# Mutations in a minibinder against a DUF4160 domain-containing protein

The starting design was an 81-residue minibinder that sat with its second and third helices against the target, a DUF4160 domain-containing protein from Cyanobacteriota (possibly a single domain of it). All structures and binding effects described here were inferred by computation, and none was measured.

Target sequence: MPTVFQVGPYSFIFFSSDRGEPAHIHVKRDRQLVKFWLSPVSLAKNRGFKDHELNDISRLVEEYEQTFLEAWHDYFGT

Starting design: SMSIEELARIADRLIRQLENGGDSDATIDQMLELINVLLEAIQRSQAEGDTEATARLQRIMDRVFRAIEEYGADYDDPANQ

Predicted complex (target, then binder):
Amino acid sequence: MPTVFQVGPYSFIFFSSDRGEPAHIHVKRDRQLVKFWLSPVSLAKNRGFKDHELNDISRLVEEYEQTFLEAWHDYFGT
Amino acid sequence: SMSIEELARIADRLIRQLENGGDSDATIDQMLELINVLLEAIQRSQAEGDTEATARLQRIMDRVFRAIEEYGADYDDPANQ
Repeated sequence: MPTVFQVGPYSFIFFSSDRGEPAHIHVKRDRQLVKFWLSPVSLAKNRGFKDHELNDISRLVEEYEQTFLEAWHDYFGT
Repeated sequence: SMSIEELARIADRLIRQLENGGDSDATIDQMLELINVLLEAIQRSQAEGDTEATARLQRIMDRVFRAIEEYGADYDDPANQ
């Protein structure tokens, strides 16, 4: 079941097909989508976000890293 | 607003378009917009406690997302040359 967390214009999303991967989070705005690994936070894939946006998103992912890790483990039972 | 059946049909059409290798960027943009619609529908069905609608919508969103991952060009070094 996807989980959605909203900060400003960004939606932070888990997809059910993500089971079995290392912990990560997808971040979406309009038609842009980025994947960040968690623990540690690092860019995995980007579609359409510009560098200044990626920097802003990276800061947000770092700020909420522990919240996202807890949500990941709760969502996937790990 | 659209029914779950209409959303499924739109998802199927866009997935086929992406698989056929047409204008991939335009198709992915439409698929990401469909994900926006699906996220809103999921939030509403969850708030209403409609677990069947929620599950159906999630399966559609999962199919759309998998197609984007499989056929989308999401490999970036940062596009900042």

On binder helix 2, Asp25, Ile28 and Asp29 gathered around target Arg47, while Leu32, Ile35 and Asn36 met target Lys28 and Leu39 rested on target Val4 and Ile13. On helix 3, Met61 and Phe65 lay against target Phe15, Asp62 hydrogen-bonded to target Ser16, and Glu69 formed a salt bridge with target Lys45. Each variant was made by mutating the baseline, meaning the best binder design up to that point, and was compared with it.

1. For p.Leu32Glu + p.Asp74Ile, predicted binding deteriorated relative to the baseline. Binder Leu32 had nestled among target Lys28, Arg31 and Leu33, with a backbone hydrogen bond to Lys28, whereas binder Asp74 had only grazed target Asn46 and Arg47. The variant could not be placed reliably on the target. Lysine and arginine have long nonpolar stems that may suit leucine better than glutamate, although the mutations were not tested separately.

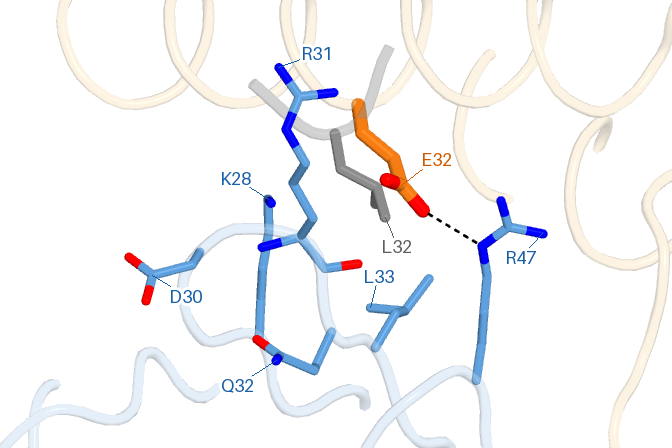
Close-up of p.Leu32Glu, with the old side chain in gray, the new one in orange and target residues, including Lys28, Arg31 and Leu33, in blue. Dashes in these pictures mark polar contacts in a single prediction; the text counts only contacts that most of the models share.

2. Against the target, p.Met61Arg + p.Phe65Asp made for a far worse predicted binder. Both original side chains had covered target Phe15, and binder Phe65 had also reached target Leu33. No trustworthy pose emerged for the variant. Burying charges against a hydrophobic surface means stripping away their water with little in return, which probably accounted for the loss.

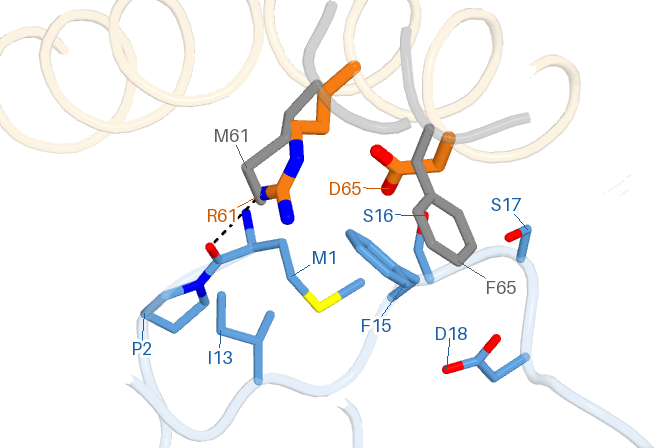
p.Met61Arg + p.Phe65Asp, shown with target residues including Ile13, Phe15 and Ser16.

3. Following p.Glu33Leu + p.Phe65Ser, computed affinity was roughly maintained, and the baseline stood. Binder Leu33 leaned on target Arg31, which the glutamate had hardly reached. Binder Ser65 still touched target Phe15 but not target Leu33. Elsewhere, binder Met61 left target Phe15 and binder Glu69 gained a hydrogen bond to target His26. Gains may have offset losses, and in this combination position 65 did not need a ring.

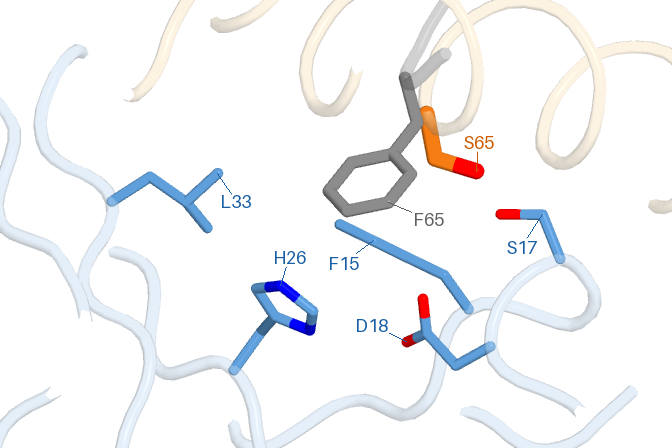
p.Phe65Ser beside target Phe15, His26 and Leu33.

4. When introduced into this binder, p.Asp74Asn had no appreciable effect on predicted binding and was not kept. The aspartate had brushed target Asn46 and Arg47, and the asparagine made no lasting contact, so the charge at this fringe position appeared dispensable. New hydrogen bonds from binder Arg66 to the backbone of target Ser17, and from binder Glu69 to target His26, brought no evident benefit.

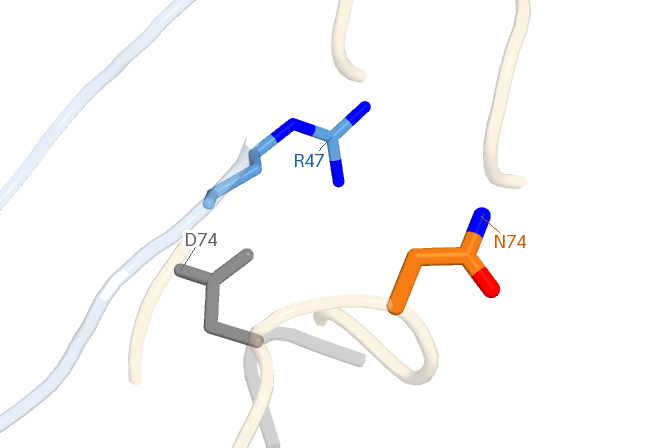
p.Asp74Asn near target Arg47, with the old binder laid onto the new pose.

5. With p.Met61Ala + p.Asp62Asn, binding held about steady, per model, and the baseline was retained. Binder Ala61 still reached target Phe15 despite its smaller size. Binder Asn62 also settled against that ring, giving up the aspartate's hydrogen bond to target Ser16. Continued contact with Phe15 may explain why the pair was tolerated.

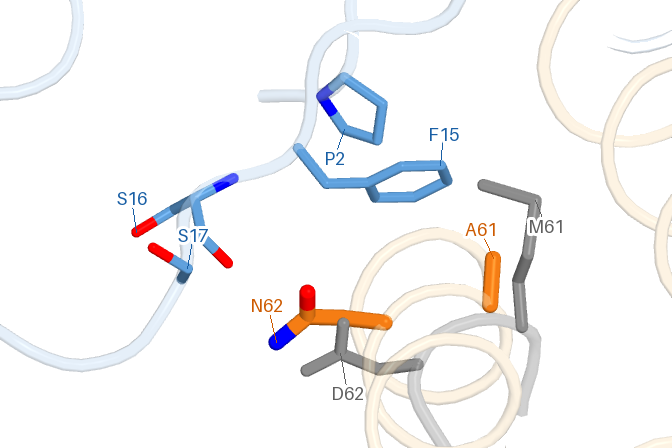
p.Met61Ala + p.Asp62Asn with target Pro2, Phe15, Ser16 and Ser17.

6. The pair p.Leu32Lys + p.Asn36Leu seemed to diminish predicted affinity sharply. Binder Leu32 and Asn36 had both engaged target Lys28, and without them the binder's position was too uncertain to describe. Lysine brought a positive charge toward target Lys28 and Arg31, while a leucine side chain could not replace the asparagine's hydrogen bond. Either might have been responsible, though the result echoed variant 1, which also put a charge at position 32.

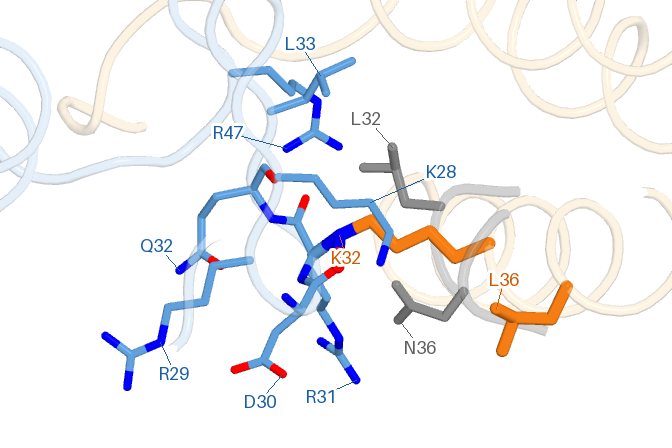
p.Leu32Lys + p.Asn36Leu with target residues including Lys28, Asp30, Arg31 and Arg47.

7. For p.Gln43Met + p.Pro78Ala, modelled binding persisted essentially unchanged, and neither mutation was adopted. Binder position 43, on helix 2, and position 78, in a loop, had no stable contact with the target before or after, which fitted the neutral result. A salt bridge appeared between binder Asp29 and target Arg31 without a clear effect.

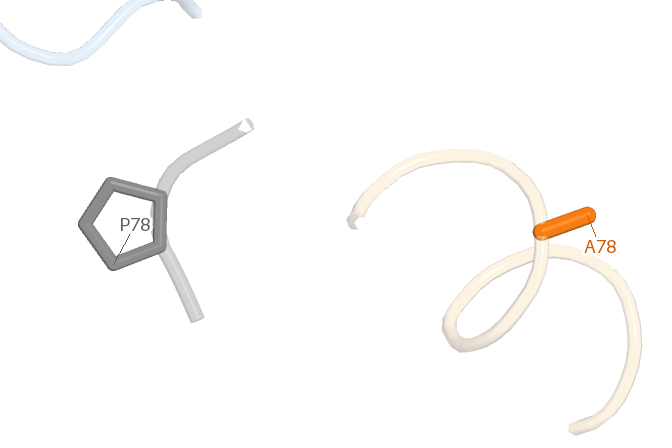
p.Pro78Ala, with the old binder laid onto the new pose and no target residue near enough to draw.

8. Against the target, p.Asp25Ala + p.Asn80Met made for a binder predicted to be much like the baseline, which stayed. Binder Asp25 had held target Arg47 through a salt bridge and a backbone hydrogen bond, whereas alanine only skimmed it. Binder loop position 80 lost a faint contact with target Asp51. Either the links to Arg47 contributed little, or a new salt bridge between binder Arg66 and target Asp18 compensated.

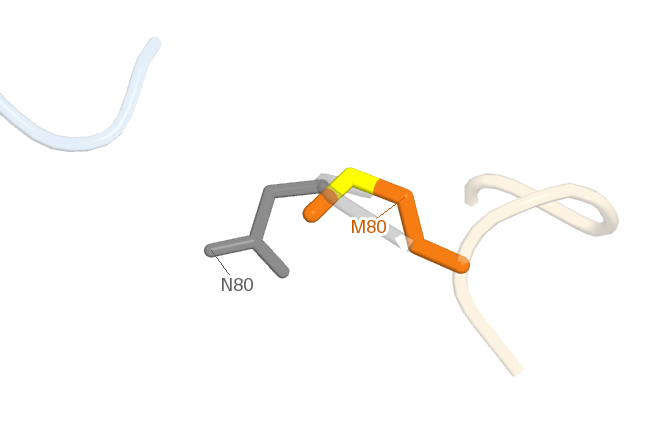
p.Asn80Met, with the old binder overlaid on the new pose and no target residue within drawing range.

9. Expected affinity following p.Asp76Glu was maintained at about the baseline level, and the mutation was set aside. The aspartate had rested on target Asn46 and hydrogen-bonded to it, but the longer glutamate scarcely met it. Binder Met61 and Asp62 lost their respective links to target Phe15 and Ser16. A salt bridge from binder Asp29 to target Arg31 and a backbone hydrogen bond between binder Glu69 and target Lys45 may have made up the difference.

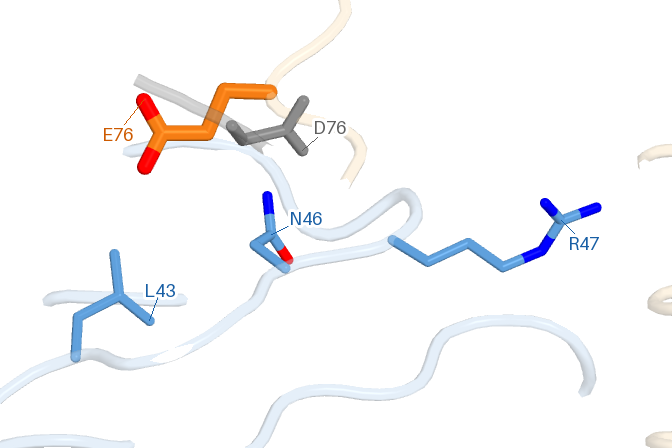
p.Asp76Glu beside target Leu43, Asn46 and Arg47.

10. When introduced together, p.Gln43Val + p.Met61Leu improved predicted binding, and this variant became the baseline. Binder Val43 lightly touched target Val4, where glutamine had made no sustained contact, and binder Leu61 took over from methionine on target Phe15. Target Thr3 gained a contact with binder Ile42 and a hydrogen bond from binder Gln58. Binder Asp29 switched its salt bridge from target Arg47 to Arg31, while binder Leu32 and Asp62 lost hydrogen bonds to target Lys28 and Ser16, respectively. The branched side chains may have seated the helices better near the target's N-terminus, but neither could be credited alone.

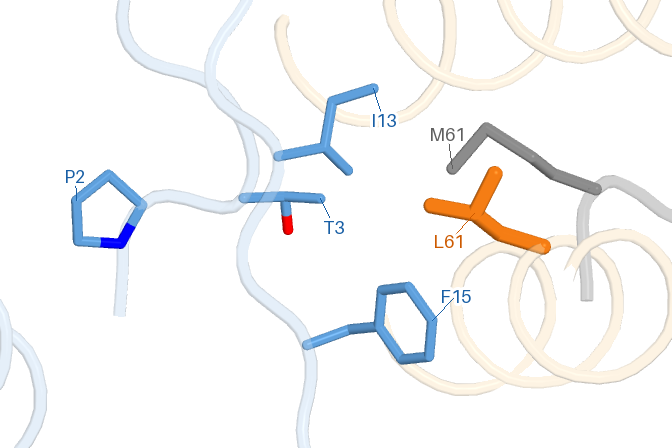
p.Met61Leu with target Pro2, Thr3, Ile13 and Phe15.

11. With p.Gln58Ile + p.Asp62Asn, binding dropped, per model. Binder Ile58 lay against target Met1 and Pro2 but could not make the glutamine's hydrogen bond to target Thr3. Position 62 stayed on target Phe15, while binder Ile42 and Arg66 parted from target Thr3 and Arg19, respectively. Because p.Asp62Asn had been tolerated in variant 5, the loss of Gln58 was the likelier cause, although the backgrounds differed.

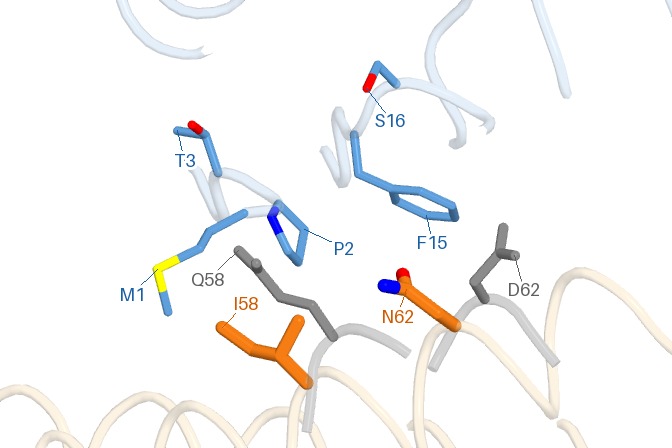
p.Gln58Ile + p.Asp62Asn with target Met1, Pro2, Thr3, Phe15 and Ser16.

12. The single mutation p.Ile35Met seemed to enhance computed affinity greatly and was carried into the baseline. Isoleucine at this helix 2 position had contacted only target Lys28, whereas methionine spanned Lys28 and Phe15. The binder shifted: its Leu32 regained the backbone hydrogen bond to target Lys28, its Glu33 met target Arg31, and its Asn36 bonded to the backbone of target Asp30. In exchange, binder Asp25 and Ile28 loosened their hold on target Arg47, and binder Leu32 left target Leu33. A longer, flexible, unbranched side chain probably let helix 2 share the hydrophobic patch already used by helix 3.

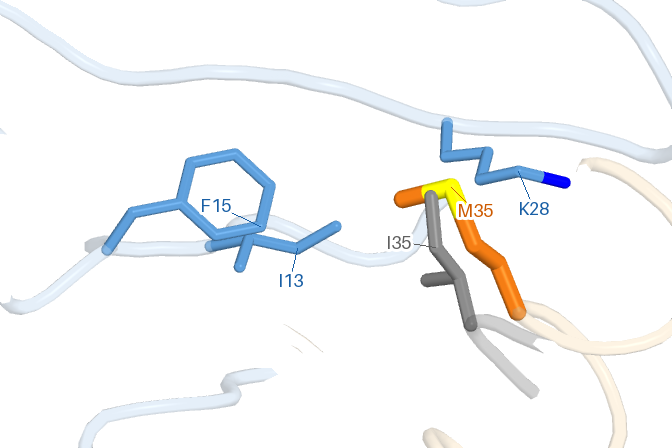
p.Ile35Met with target Ile13, Phe15 and Lys28.

13. For p.Met35Trp, predicted binding deteriorated severely, so methionine stayed. Tryptophan reached target Ile13 and Leu33 as well as Phe15 and Lys28, but the binder moved again. Its Asp25 and Ile28 returned to target Arg47, its Asp29 let go of target Arg31, and its Asn36 lost the bond to the backbone of target Asp30. The bulky, rigid ring apparently won its extra contacts at the expense of the fit of the whole helix.

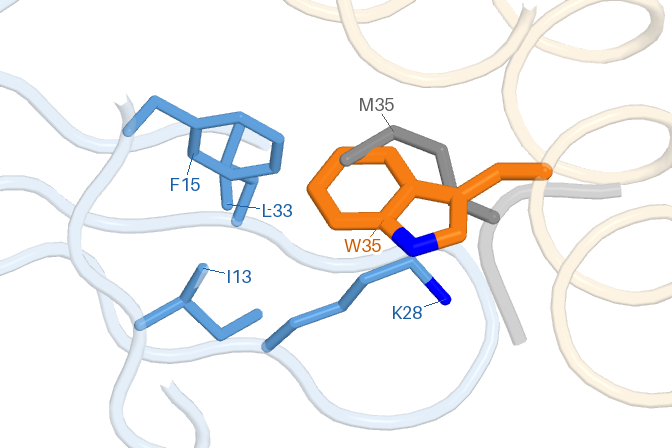
p.Met35Trp with target Ile13, Phe15, Lys28 and Leu33.

14. Against the target, p.Arg66Gln + p.Gly72Asp made for a better predicted binder, which became the baseline. Binder Arg66 had rested on target Ser17, and glutamine there found no regular partner. Further along helix 3, Gly72 had only brushed target Arg47, whereas Asp72 formed salt bridges with target Lys45 and Arg47. This charge pairing was the most plausible source of the gain, but both mutations made the binder more negative opposite a basic surface, and neither was isolated.

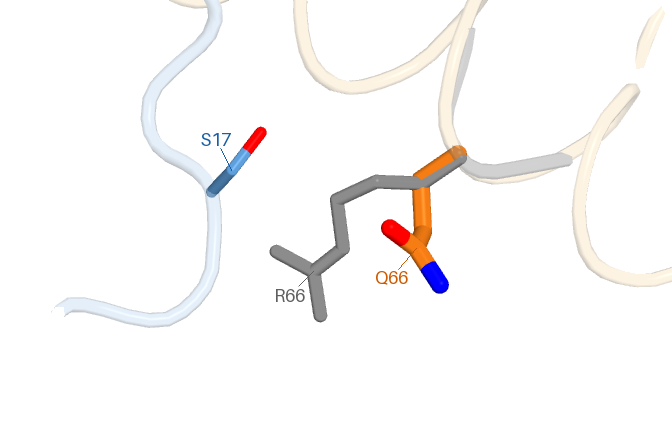
p.Arg66Gln near target Ser17.

15. Modelled affinity following p.Leu39Arg + p.Glu40Asp decreased steeply from the baseline. Binder Leu39 had sat among target Val4, Ile13 and Lys28. Arginine kept only Val4 of these and added a hydrogen bond to target Ser11, while binder position 40 lost a marginal contact with target Gln6. Binder Ile42, Val43 and Gln46 also lost contacts with target Val4, Gln6 and Thr3, respectively, though binder Asp72 gained packing against target Lys45. The likeliest explanation was a long, positively charged side chain in a nonpolar site next to a lysine.

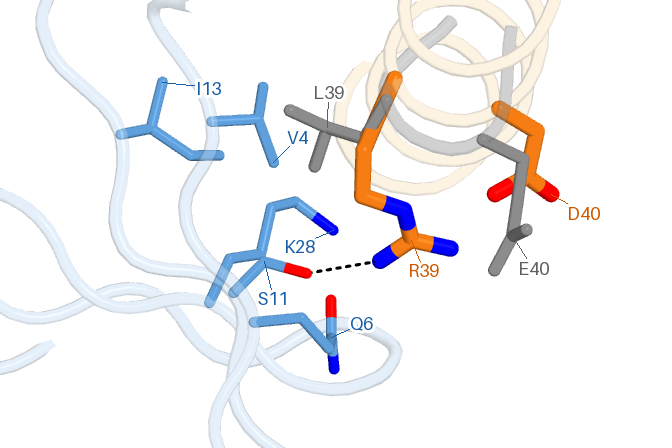
p.Leu39Arg + p.Glu40Asp with target Val4, Gln6, Ser11, Ile13 and Lys28.

16. When introduced into the baseline, p.Gln46Ser had practically no effect on predicted binding and was not retained. Binder Gln46 had lain against target Pro2 and hydrogen-bonded to target Thr3 and to the backbone of Thr3 and Val4. Serine kept just a glancing contact with Pro2. Hydrogen bonds at the rim of an interface compete with water, so these may have been worth little overall.

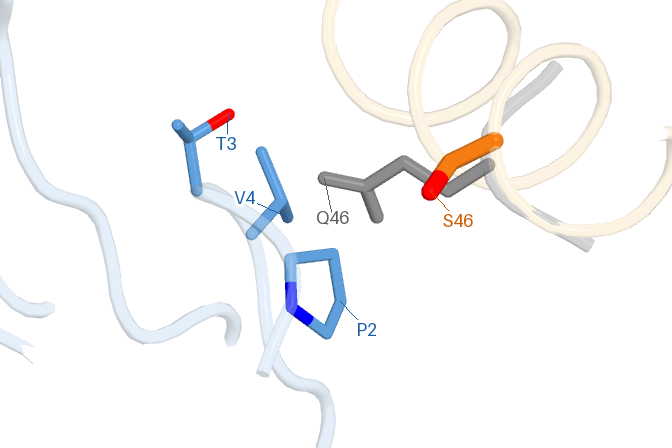
p.Gln46Ser beside target Pro2, Thr3 and Val4.

17. With p.Ile28Asp + p.Leu61Met, binding fell, per model. Binder position 28 remained at the edge of target Arg47 and position 61 remained on target Phe15, so the local contacts did not explain the result. The pose did change: binder Val43 left target Gln6, binder Gln58 lost its hydrogen bond to target Thr3, and binder Asp72 lost its salt bridge to target Lys45. Meanwhile, binder Asp72 and Asp74 gained contacts with target Arg47. Read with variant 10, this hinted that leucine suited position 61 better than methionine, although the added charge could also have moved the binder.

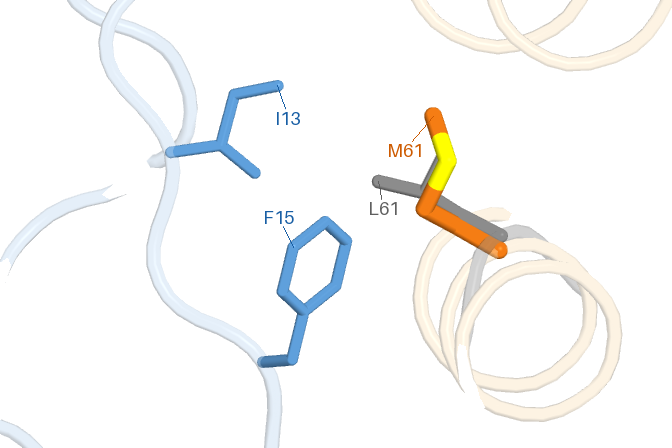
p.Leu61Met with target Ile13 and Phe15.

18. The mutation p.Ile42Leu seemed to leave predicted affinity intact, and isoleucine was kept. Both side chains lay against target Val4 from helix 2. The two are equal in size and similarly hydrophobic, so this contact appeared insensitive to where the chain branched.

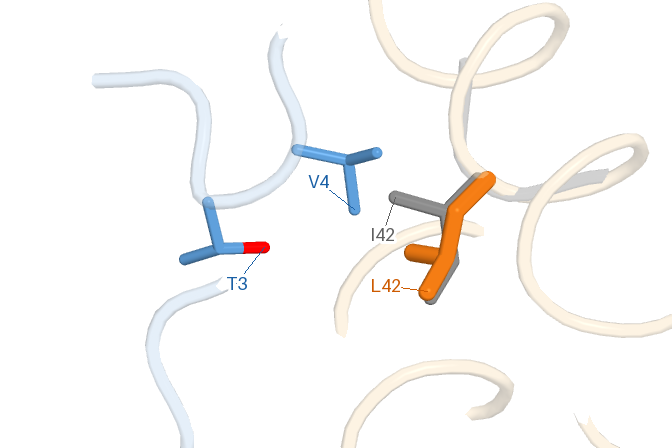
p.Ile42Leu beside target Thr3 and Val4.

The best design overall was variant 14, which carried p.Ile35Met + p.Gln43Val + p.Met61Leu + p.Arg66Gln + p.Gly72Asp. It was predicted to bind far better than the starting design, and its interface was modelled with confidence.

Final design: SMSIEELARIADRLIRQLENGGDSDATIDQMLELMNVLLEAIVRSQAEGDTEATARLQRILDRVFQAIEEYDADYDDPANQ

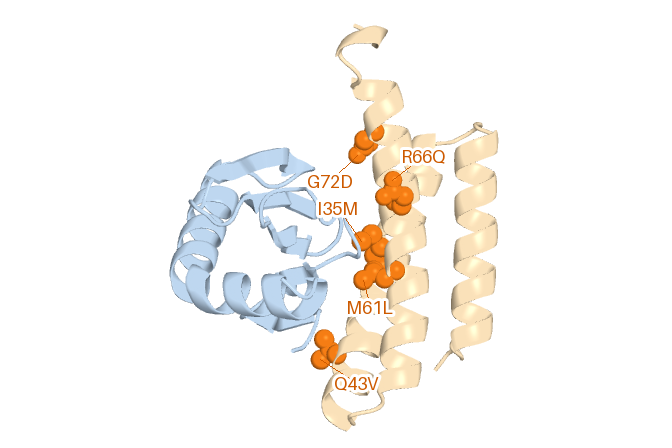
The whole final complex, with the target in pale blue, the binder in pale orange and the side chains that differ from the start as orange spheres.

Taken together, the predictions favored a hydrophobic core of binder Leu32, Met35, Leu39 and Leu61, covering target Val4, Ile13, Phe15 and the stems of Lys28 and Arg31. Binder Ile42, Val43 and Phe65 extended this surface. The clearest single preference was at position 35, where flexible methionine far outdid both shorter isoleucine and bulkier tryptophan.

Around that core, the favored design placed binder Asn36 within hydrogen-bonding reach of target Lys28 and Asp30, and binder Gln58 within reach of target Thr3 and Phe14. Acidic side chains met the target's basic rim, with binder Asp29 and Glu33 facing Arg31, Glu69 facing Lys45, and Asp72 facing Lys45 and Arg47. Binder positions 25, 46, 74, 76, 78 and 80 each accepted a substitution with little predicted effect. The predictions argued against a bulky ring at position 35 and, on the evidence of paired mutations, against charges at positions 32, 39, 61 and 65 or nonpolar replacements for Asn36 and Gln58.